The starting design was a helical minibinder of 93 residues, set against a GP-PDE domain-containing protein from Actinomycetota.

Target sequence: MSVSWMTSGQRPAKPSVMAHRGGAALGPENSVETFALAAAAGANSVEVDLVQTADGQLVLLHDAFLTDGDVWRWVRDLTLDEITEVTGERPGTHLDLLSTCAELGLGVYAEVKAASAEPLDRLVADIVEQGLNELVCVASFRADIVAHVASQNAVDTSWLFLDPGSDPLAVAQDLGCRFVHPCFDLMPDLVDLMEGEWMERLWNGGRGVVSWNTVSPELMAKMAQAGVAAICTDDPRVVPELQA

Starting binder sequence: GSVYEFIKEQPTEDFLETLQKIVLGPNFDKEMKGFVNLILNDLKSRGVNPSAEEVREAIRQMLAKKPKVSPEKKEIALDKVEEIAREWIEANQ

Here is the predicted structure of the unmutated complex.
Amino acid sequence: MSVSWMTSGQRPAKPSVMAHRGGAALGPENSVETFALAAAAGANSVEVDLVQTADGQLVLLHDAFLTDGDVWRWVRDLTLDEITEVTGERPGTHLDLLSTCAELGLGVYAEVKAASAEPLDRLVADIVEQGLNELVCVASFRADIVAHVASQNAVDTSWLFLDPGSDPLAVAQDLGCRFVHPCFDLMPDLVDLMEGEWMERLWNGGRGVVSWNTVSPELMAKMAQAGVAAICTDDPRVVPELQA
Amino acid sequence: GSVYEFIKEQPTEDFLETLQKIVLGPNFDKEMKGFVNLILNDLKSRGVNPSAEEVREAIRQMLAKKPKVSPEKKEIALDKVEEIAREWIEANQ
Repeated sequence: MSVSWMTSGQRPAKPSVMAHRGGAALGPENSVETFALAAAAGANSVEVDLVQTADGQLVLLHDAFLTDGDVWRWVRDLTLDEITEVTGERPGTHLDLLSTCAELGLGVYAEVKAASAEPLDRLVADIVEQGLNELVCVASFRADIVAHVASQNAVDTSWLFLDPGSDPLAVAQDLGCRFVHPCFDLMPDLVDLMEGEWMERLWNGGRGVVSWNTVSPELMAKMAQAGVAAICTDDPRVVPELQA
Repeated sequence: GSVYEFIKEQPTEDFLETLQKIVLGPNFDKEMKGFVNLILNDLKSRGVNPSAEEVREAIRQMLAKKPKVSPEKKEIALDKVEEIAREWIEANQ
């Protein structure tokens, strides 16, 4: 199997291994410099966070806000140059993300925290222009972002959610996304739920599940047994049997 | 329009983790002020002017999802949130 984000629409024999925030146990998070370490550690893809700046860039940052001394500021209110001055470091852009992952043969699971339509359209256009459609999944907690990207029929999309009362199959059908990504931290019974008919309903409806971040081999084994499409982890090295 | 609706529009996981780190961290007073001010400044820009009690309640709902924070620390945090919100409202009359 070629290196890709994951096999689209099919329940895999074993899940892909995604390096959380580019491999946060291996080097600086959300930084393209860490991606080579993630690949060497056996990751099939990187999971990263993208946030829109005031000048319309999509940058690799986990939080939609920054601290500037005692003052807290929204990233959407700062240009890329201003972010660089405040933090002392220039964050990577979505172009740095795409070019580095293409060079390394890594898939990309890109969580967009916030973005308006024009930067989203630019993101998708850049993915298509580089021929990276099968290497990239665009994900968001924001249903409107997922629906916007999914409507272009160009890349896989994923909906992240926190509410255990959600019906993820119905939501994925409505948004047009192929994957859902539940938060284990806020849904403590999720693993038990996945071992039942919940997971079967999703795969029978053509939808896969992306796991929440863990470094617990026991939890990873349970999620793999339940049939998740991908395991998300800060440290790919703790999942050796999934790398073969 | 309410504080709770604003919080639902944000990456909620980010907000919950940030709040927990502030409450359990060494710079509680300063960071809580920054966090609450960030929220209130954005709400003001949208024409939303909550009471200090509404801000407290929204943060209480966030903290209810963080079992690592003891009930005692949650109450201290909520008292600080209400104090900060009252000070902000007075300064922005």

All structures and binding effects here are model predictions, and experiments might show something different.

The binder sat mainly on its second and third helices. Its F15, T18, I22, E31, F35 and L38 covered an aromatic patch formed by the target's strand residues F65, W72 and W74. Nearby, binder K30 and D42 made salt bridges with target D70 and R76, while binder E13 and D14 reached into the target's loops. Each mutant was made from the best design so far, called the parent, and compared with it.

The first mutant was D14E/L38G. In helix 2, D14 had touched target H62 and paired with target K113; in helix 3, L38 had rested on target F65, W72, R73 and W74. Predicted binding deteriorated sharply. No reliable bound structure emerged. Glycine probably removed important packing and destabilized the helix, although its effect could not be separated from that of D14E.

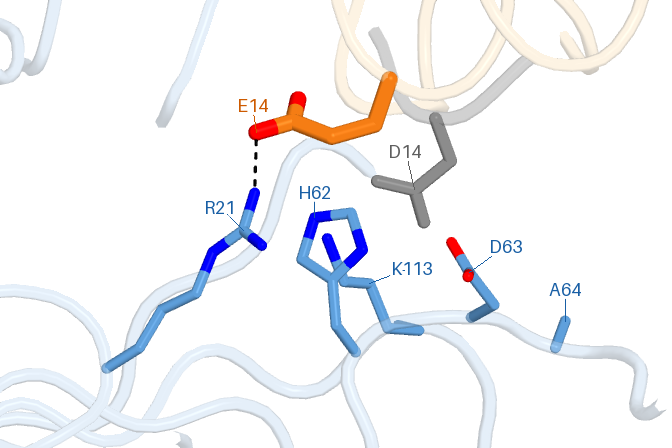
D14E near target H62, D63 and K113, with the old side chain in gray, the new one in orange and target residues in blue. Throughout, dashed lines are the polar contacts of just the one model drawn; a bond that most other predictions lack is treated as absent in the text.

D42Y/R46Y changed helix 3, where D42 had contacted target W74 and R76, and R46 had lain near the like charge of that same arginine. Relative to the parent, the pair greatly weakened the modelled association. Y42 still lay against both target residues but could not form a salt bridge, and Y46 found no lasting partner. Losing the charge pair plausibly cost more than relieving the repulsion gained.

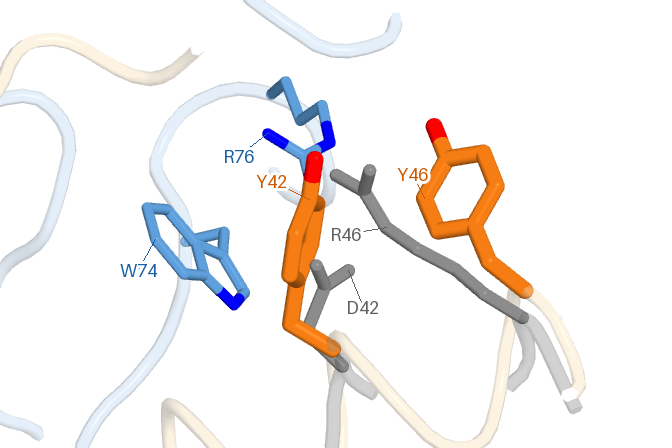
D42Y and R46Y beside target W74 and R76.

D14Q/E31R replaced two acids: D14, paired with target K113 but close to the acidic target D63, and E31, which leaned on target W72. The mutant was predicted to roughly match the parent, which was kept. Q14 hydrogen-bonded to the backbone of target A64, and R31 only grazed the tryptophan. Binder E13 took over the bridge to target K113, perhaps offsetting the losses.

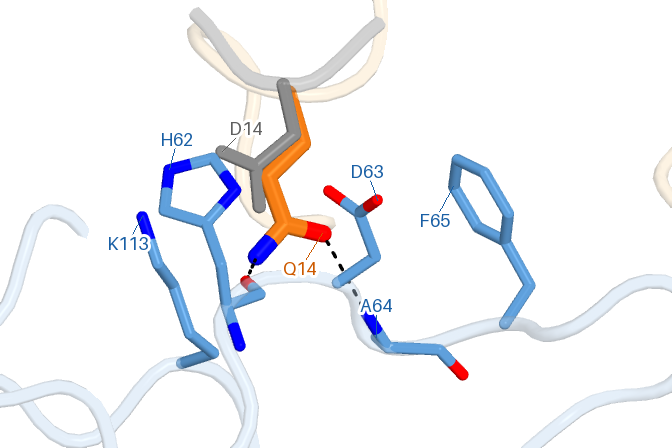
D14Q among target H62, D63, A64 and K113.

In I22V/K30R, the old isoleucine had touched target W72 and the old lysine had paired with target D70. Computed binding remained comparable, and the parent stayed. V22 still reached the tryptophan, R30 lay against target G69 and D70, and binder K33 supplied the salt bridge. These conservative substitutions apparently preserved the local chemistry.

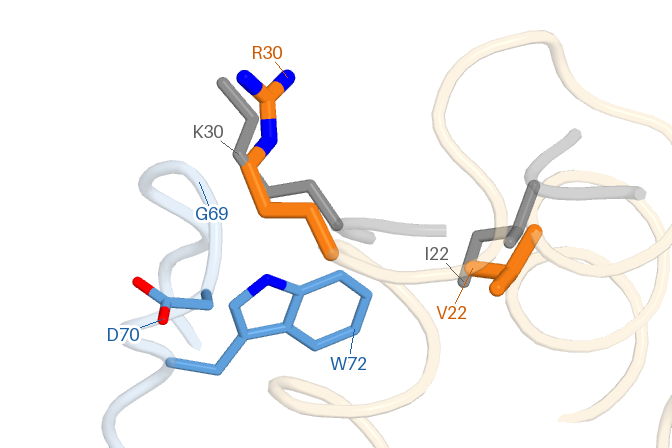
I22V and K30R with target G69, D70 and W72.

E13A/E17F altered helix 2, where E13 had lain against target F141 and W212 and E17 had lacked a stable partner. The substitutions strengthened the predicted association, and this mutant became the parent. A13 fitted against target F141 and L162, while F17 reached target C183, D185 and W212. Removing charge from a hydrophobic neighborhood and adding contact surface could both have helped, but neither substitution was tested alone.

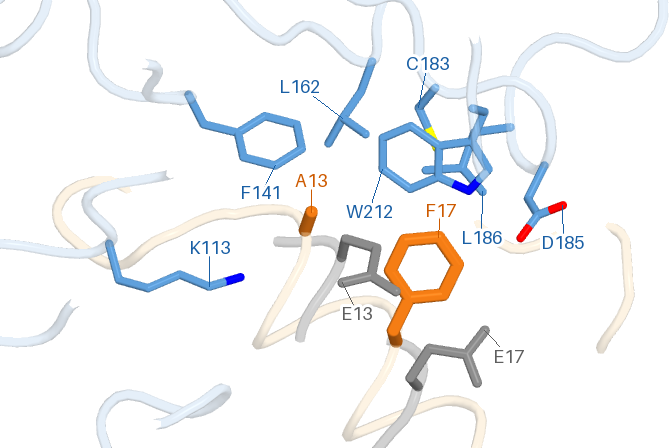
E13A and E17F among target F141, L162, C183, D185 and W212.

F6I/Q10E changed two residues that had touched target W74, one from helix 1 and one from the following loop. The mutant was expected to bind about as well as the parent and was not retained. I6 made no persistent contact, and E10 only brushed target R76. The original contacts therefore seemed to contribute little.

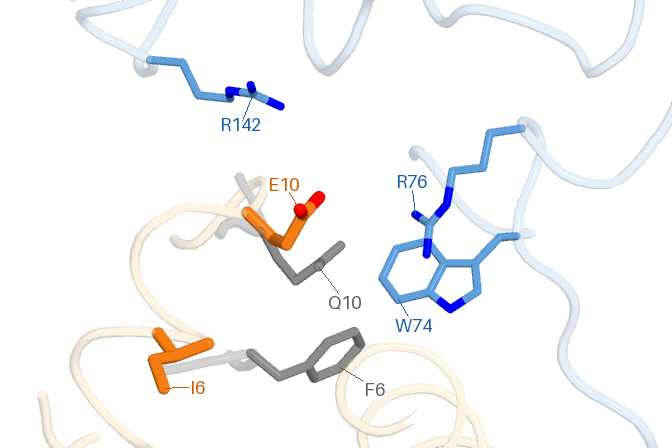
F6I and Q10E near target W74, R76 and R142.

P11D/L38W replaced a loop proline resting on target K113 and the leucine on the aromatic patch, which in this parent also made a backbone hydrogen bond to target W74. Modelled binding deteriorated severely. The binder could not be placed with confidence, so contacts offered no explanation. Tryptophan may have been too bulky, or the loop may have needed proline's rigidity.

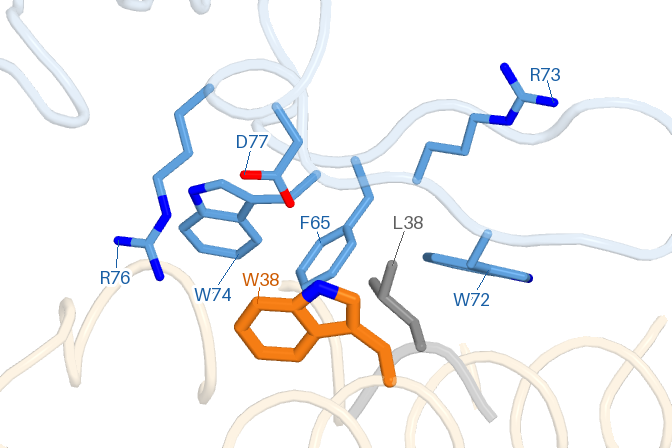
L38W with target F65, W72, R73 and W74.

In A13M/E31K, the alanine had contacted target F141 and L162, and the glutamate target W72. Relative to the parent, the pair weakened the predicted association. Both new side chains kept the same partners, leaving the cause unclear. A long, flexible methionine might have been costly to accommodate, though the charge reversal could also have mattered.

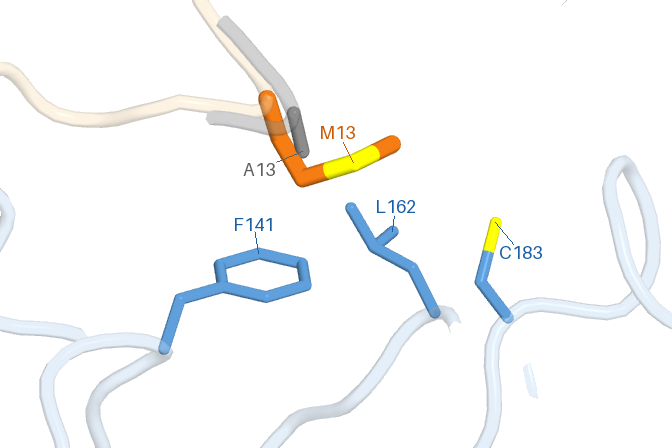
A13M beside target F141, L162 and C183.

T12F/F17R changed helix 2, where T12 had touched target L162 and F17 had covered target C183, D185 and W212. The mutant was predicted to outperform the parent and replaced it. F12 offered the target leucine a larger nonpolar surface, while R17 formed a salt bridge with target D185 and lay along target L186. Either change might explain the gain, which came even as binder F6 lost contact with target W74.

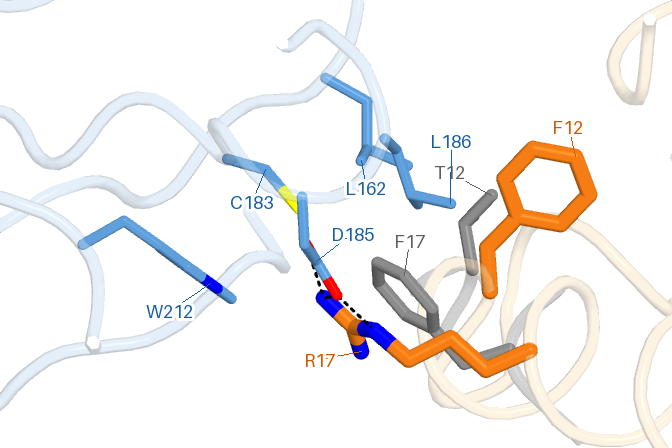
T12F and F17R among target L162, D185, L186 and W212.

F15L/K66L exchanged a helix 2 phenylalanine lying on target F65 and W74 and a loop lysine that skimmed target L186. Computed binding improved, and both substitutions were carried forward. The leucines kept those same contacts, while binder D42 gained a hydrogen bond to target W74. The smaller L15 may have let neighboring residues settle more favorably, but a contribution from L66 could not be excluded.

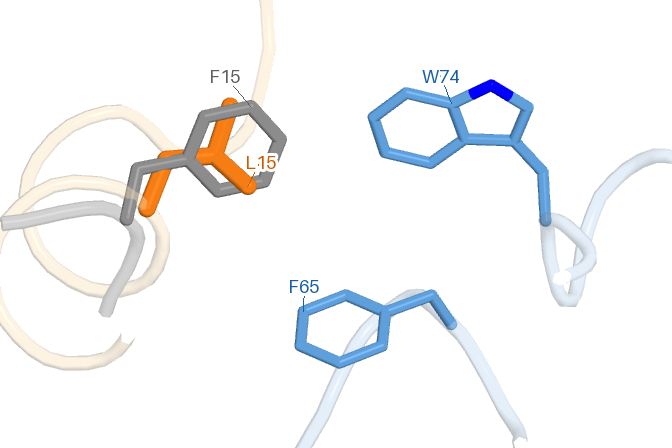
F15L against target F65 and W74.

Before D14S/K65R, D14 had paired with target K113 near the acidic target E111, and K65 in helix 4 had scarcely reached target M187. The substitutions did not appreciably alter the modelled association and were set aside. S14 hydrogen-bonded to target K113, and R65 remained marginal. Relief of repulsion may have balanced the lost salt bridge.

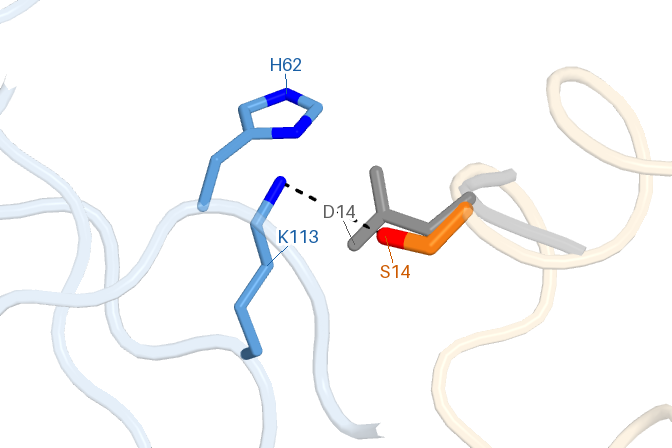
D14S near target H62 and K113.

E9Q/K68N removed charges from helix 1 and a loop, where the old residues had made glancing contact with target R142 and D185, respectively. The mutant was predicted to be about level with the parent, which stayed. Q9 still grazed the arginine, and N68 had no regular partner, suggesting that both positions were peripheral.

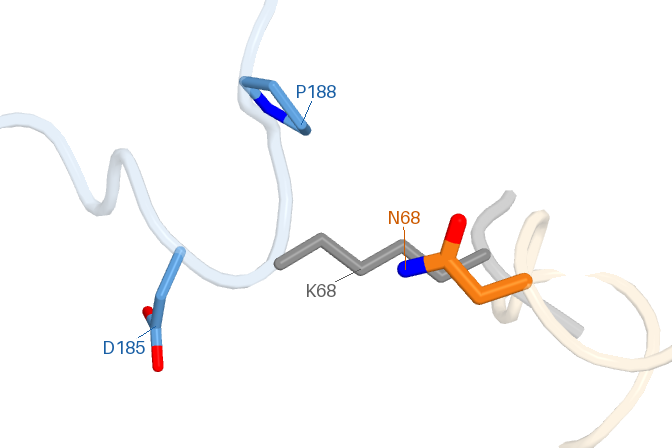
K68N near target D185 and P188.

D42I/K68N combined that same loop substitution with replacement of D42, which had hydrogen-bonded to target W74 and paired with target R76. Predicted binding deteriorated. I42 touched both residues but could make neither polar interaction. Binder Q10 also lost a hydrogen bond to target R76, and the bridge to target D70 passed from binder K30 to K33. Since K68N had been tolerated alongside E9Q, D42I was the likelier cause.

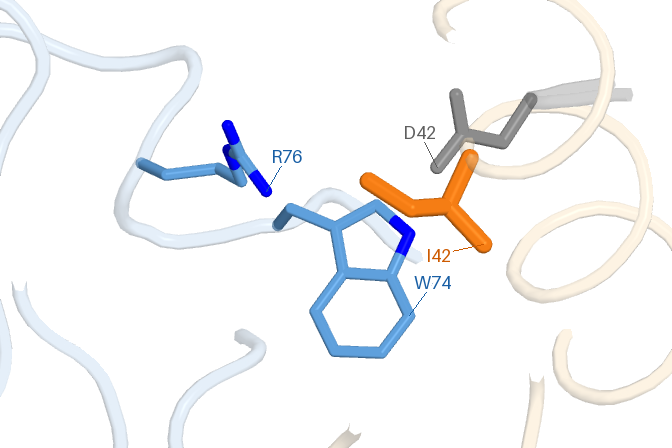
D42I beside target W74 and R76.

L38Y/R46D replaced the leucine on the aromatic patch and the arginine near target R76. Relative to the parent, the computed association was far weaker. Y38 kept the three aromatic partners but lost target R73, binder T18 lost target F65, and D46 made no lasting contact. The rigid ring probably disturbed the packing, although R46D may have shared responsibility.

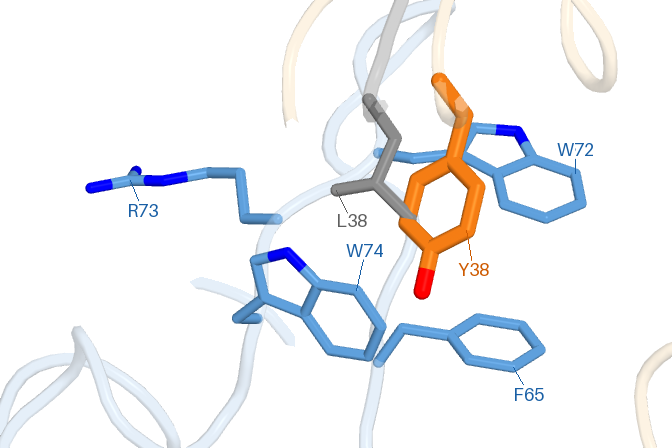
L38Y among target F65, W72, R73 and W74.

A13P/L38M changed the alanine touching target F141 and, again, the leucine on the aromatic patch. The mutant was expected to roughly equal the parent and was not adopted. P13 contacted target F141 and L162, and M38 kept all the leucine's partners. Flexible, similarly sized methionine apparently fitted where glycine and the large rings may not have.

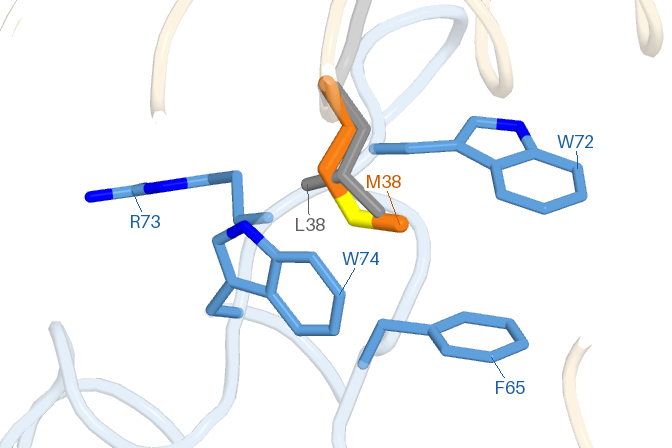
L38M among target F65, W72, R73 and W74.

The best design overall carried T12F/A13/F15L/E17R/K66L, with A13 arising from E13A, and was predicted to bind far better than the start, with a confidently modelled interface.

Final binder sequence: GSVYEFIKEQPFADLLRTLQKIVLGPNFDKEMKGFVNLILNDLKSRGVNPSAEEVREAIRQMLAKLPKVSPEKKEIALDKVEEIAREWIEANQ

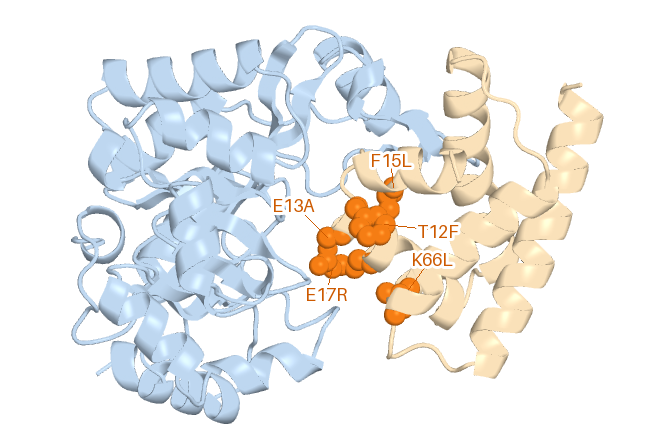
The final complex, with the target in pale blue, the binder in pale orange and side chains that differ from the start as orange spheres.

The predictions favored a binder that covered target F65, W72 and W74 with medium-sized nonpolar side chains: leucine at binder position 15 and leucine or methionine at 38, supported by T18, E31 and F35. Beside that patch, they favored aspartate at 42 to engage target W74 and R76. Along helix 2, the preferred combination was phenylalanine at 12 against target L162, a compact residue at 13 against target F141, and arginine at 17 opposite target D185. Binder position 14 tolerated neutral polar side chains, and positions 6, 9, 65 and 68 appeared to matter little. Because substitutions came in pairs, these individual preferences remained inferences. The changes to avoid appeared to be glycine or a large aromatic ring at 38, a hydrophobic or aromatic replacement at 42 and, less certainly, methionine at 13 together with lysine at 31.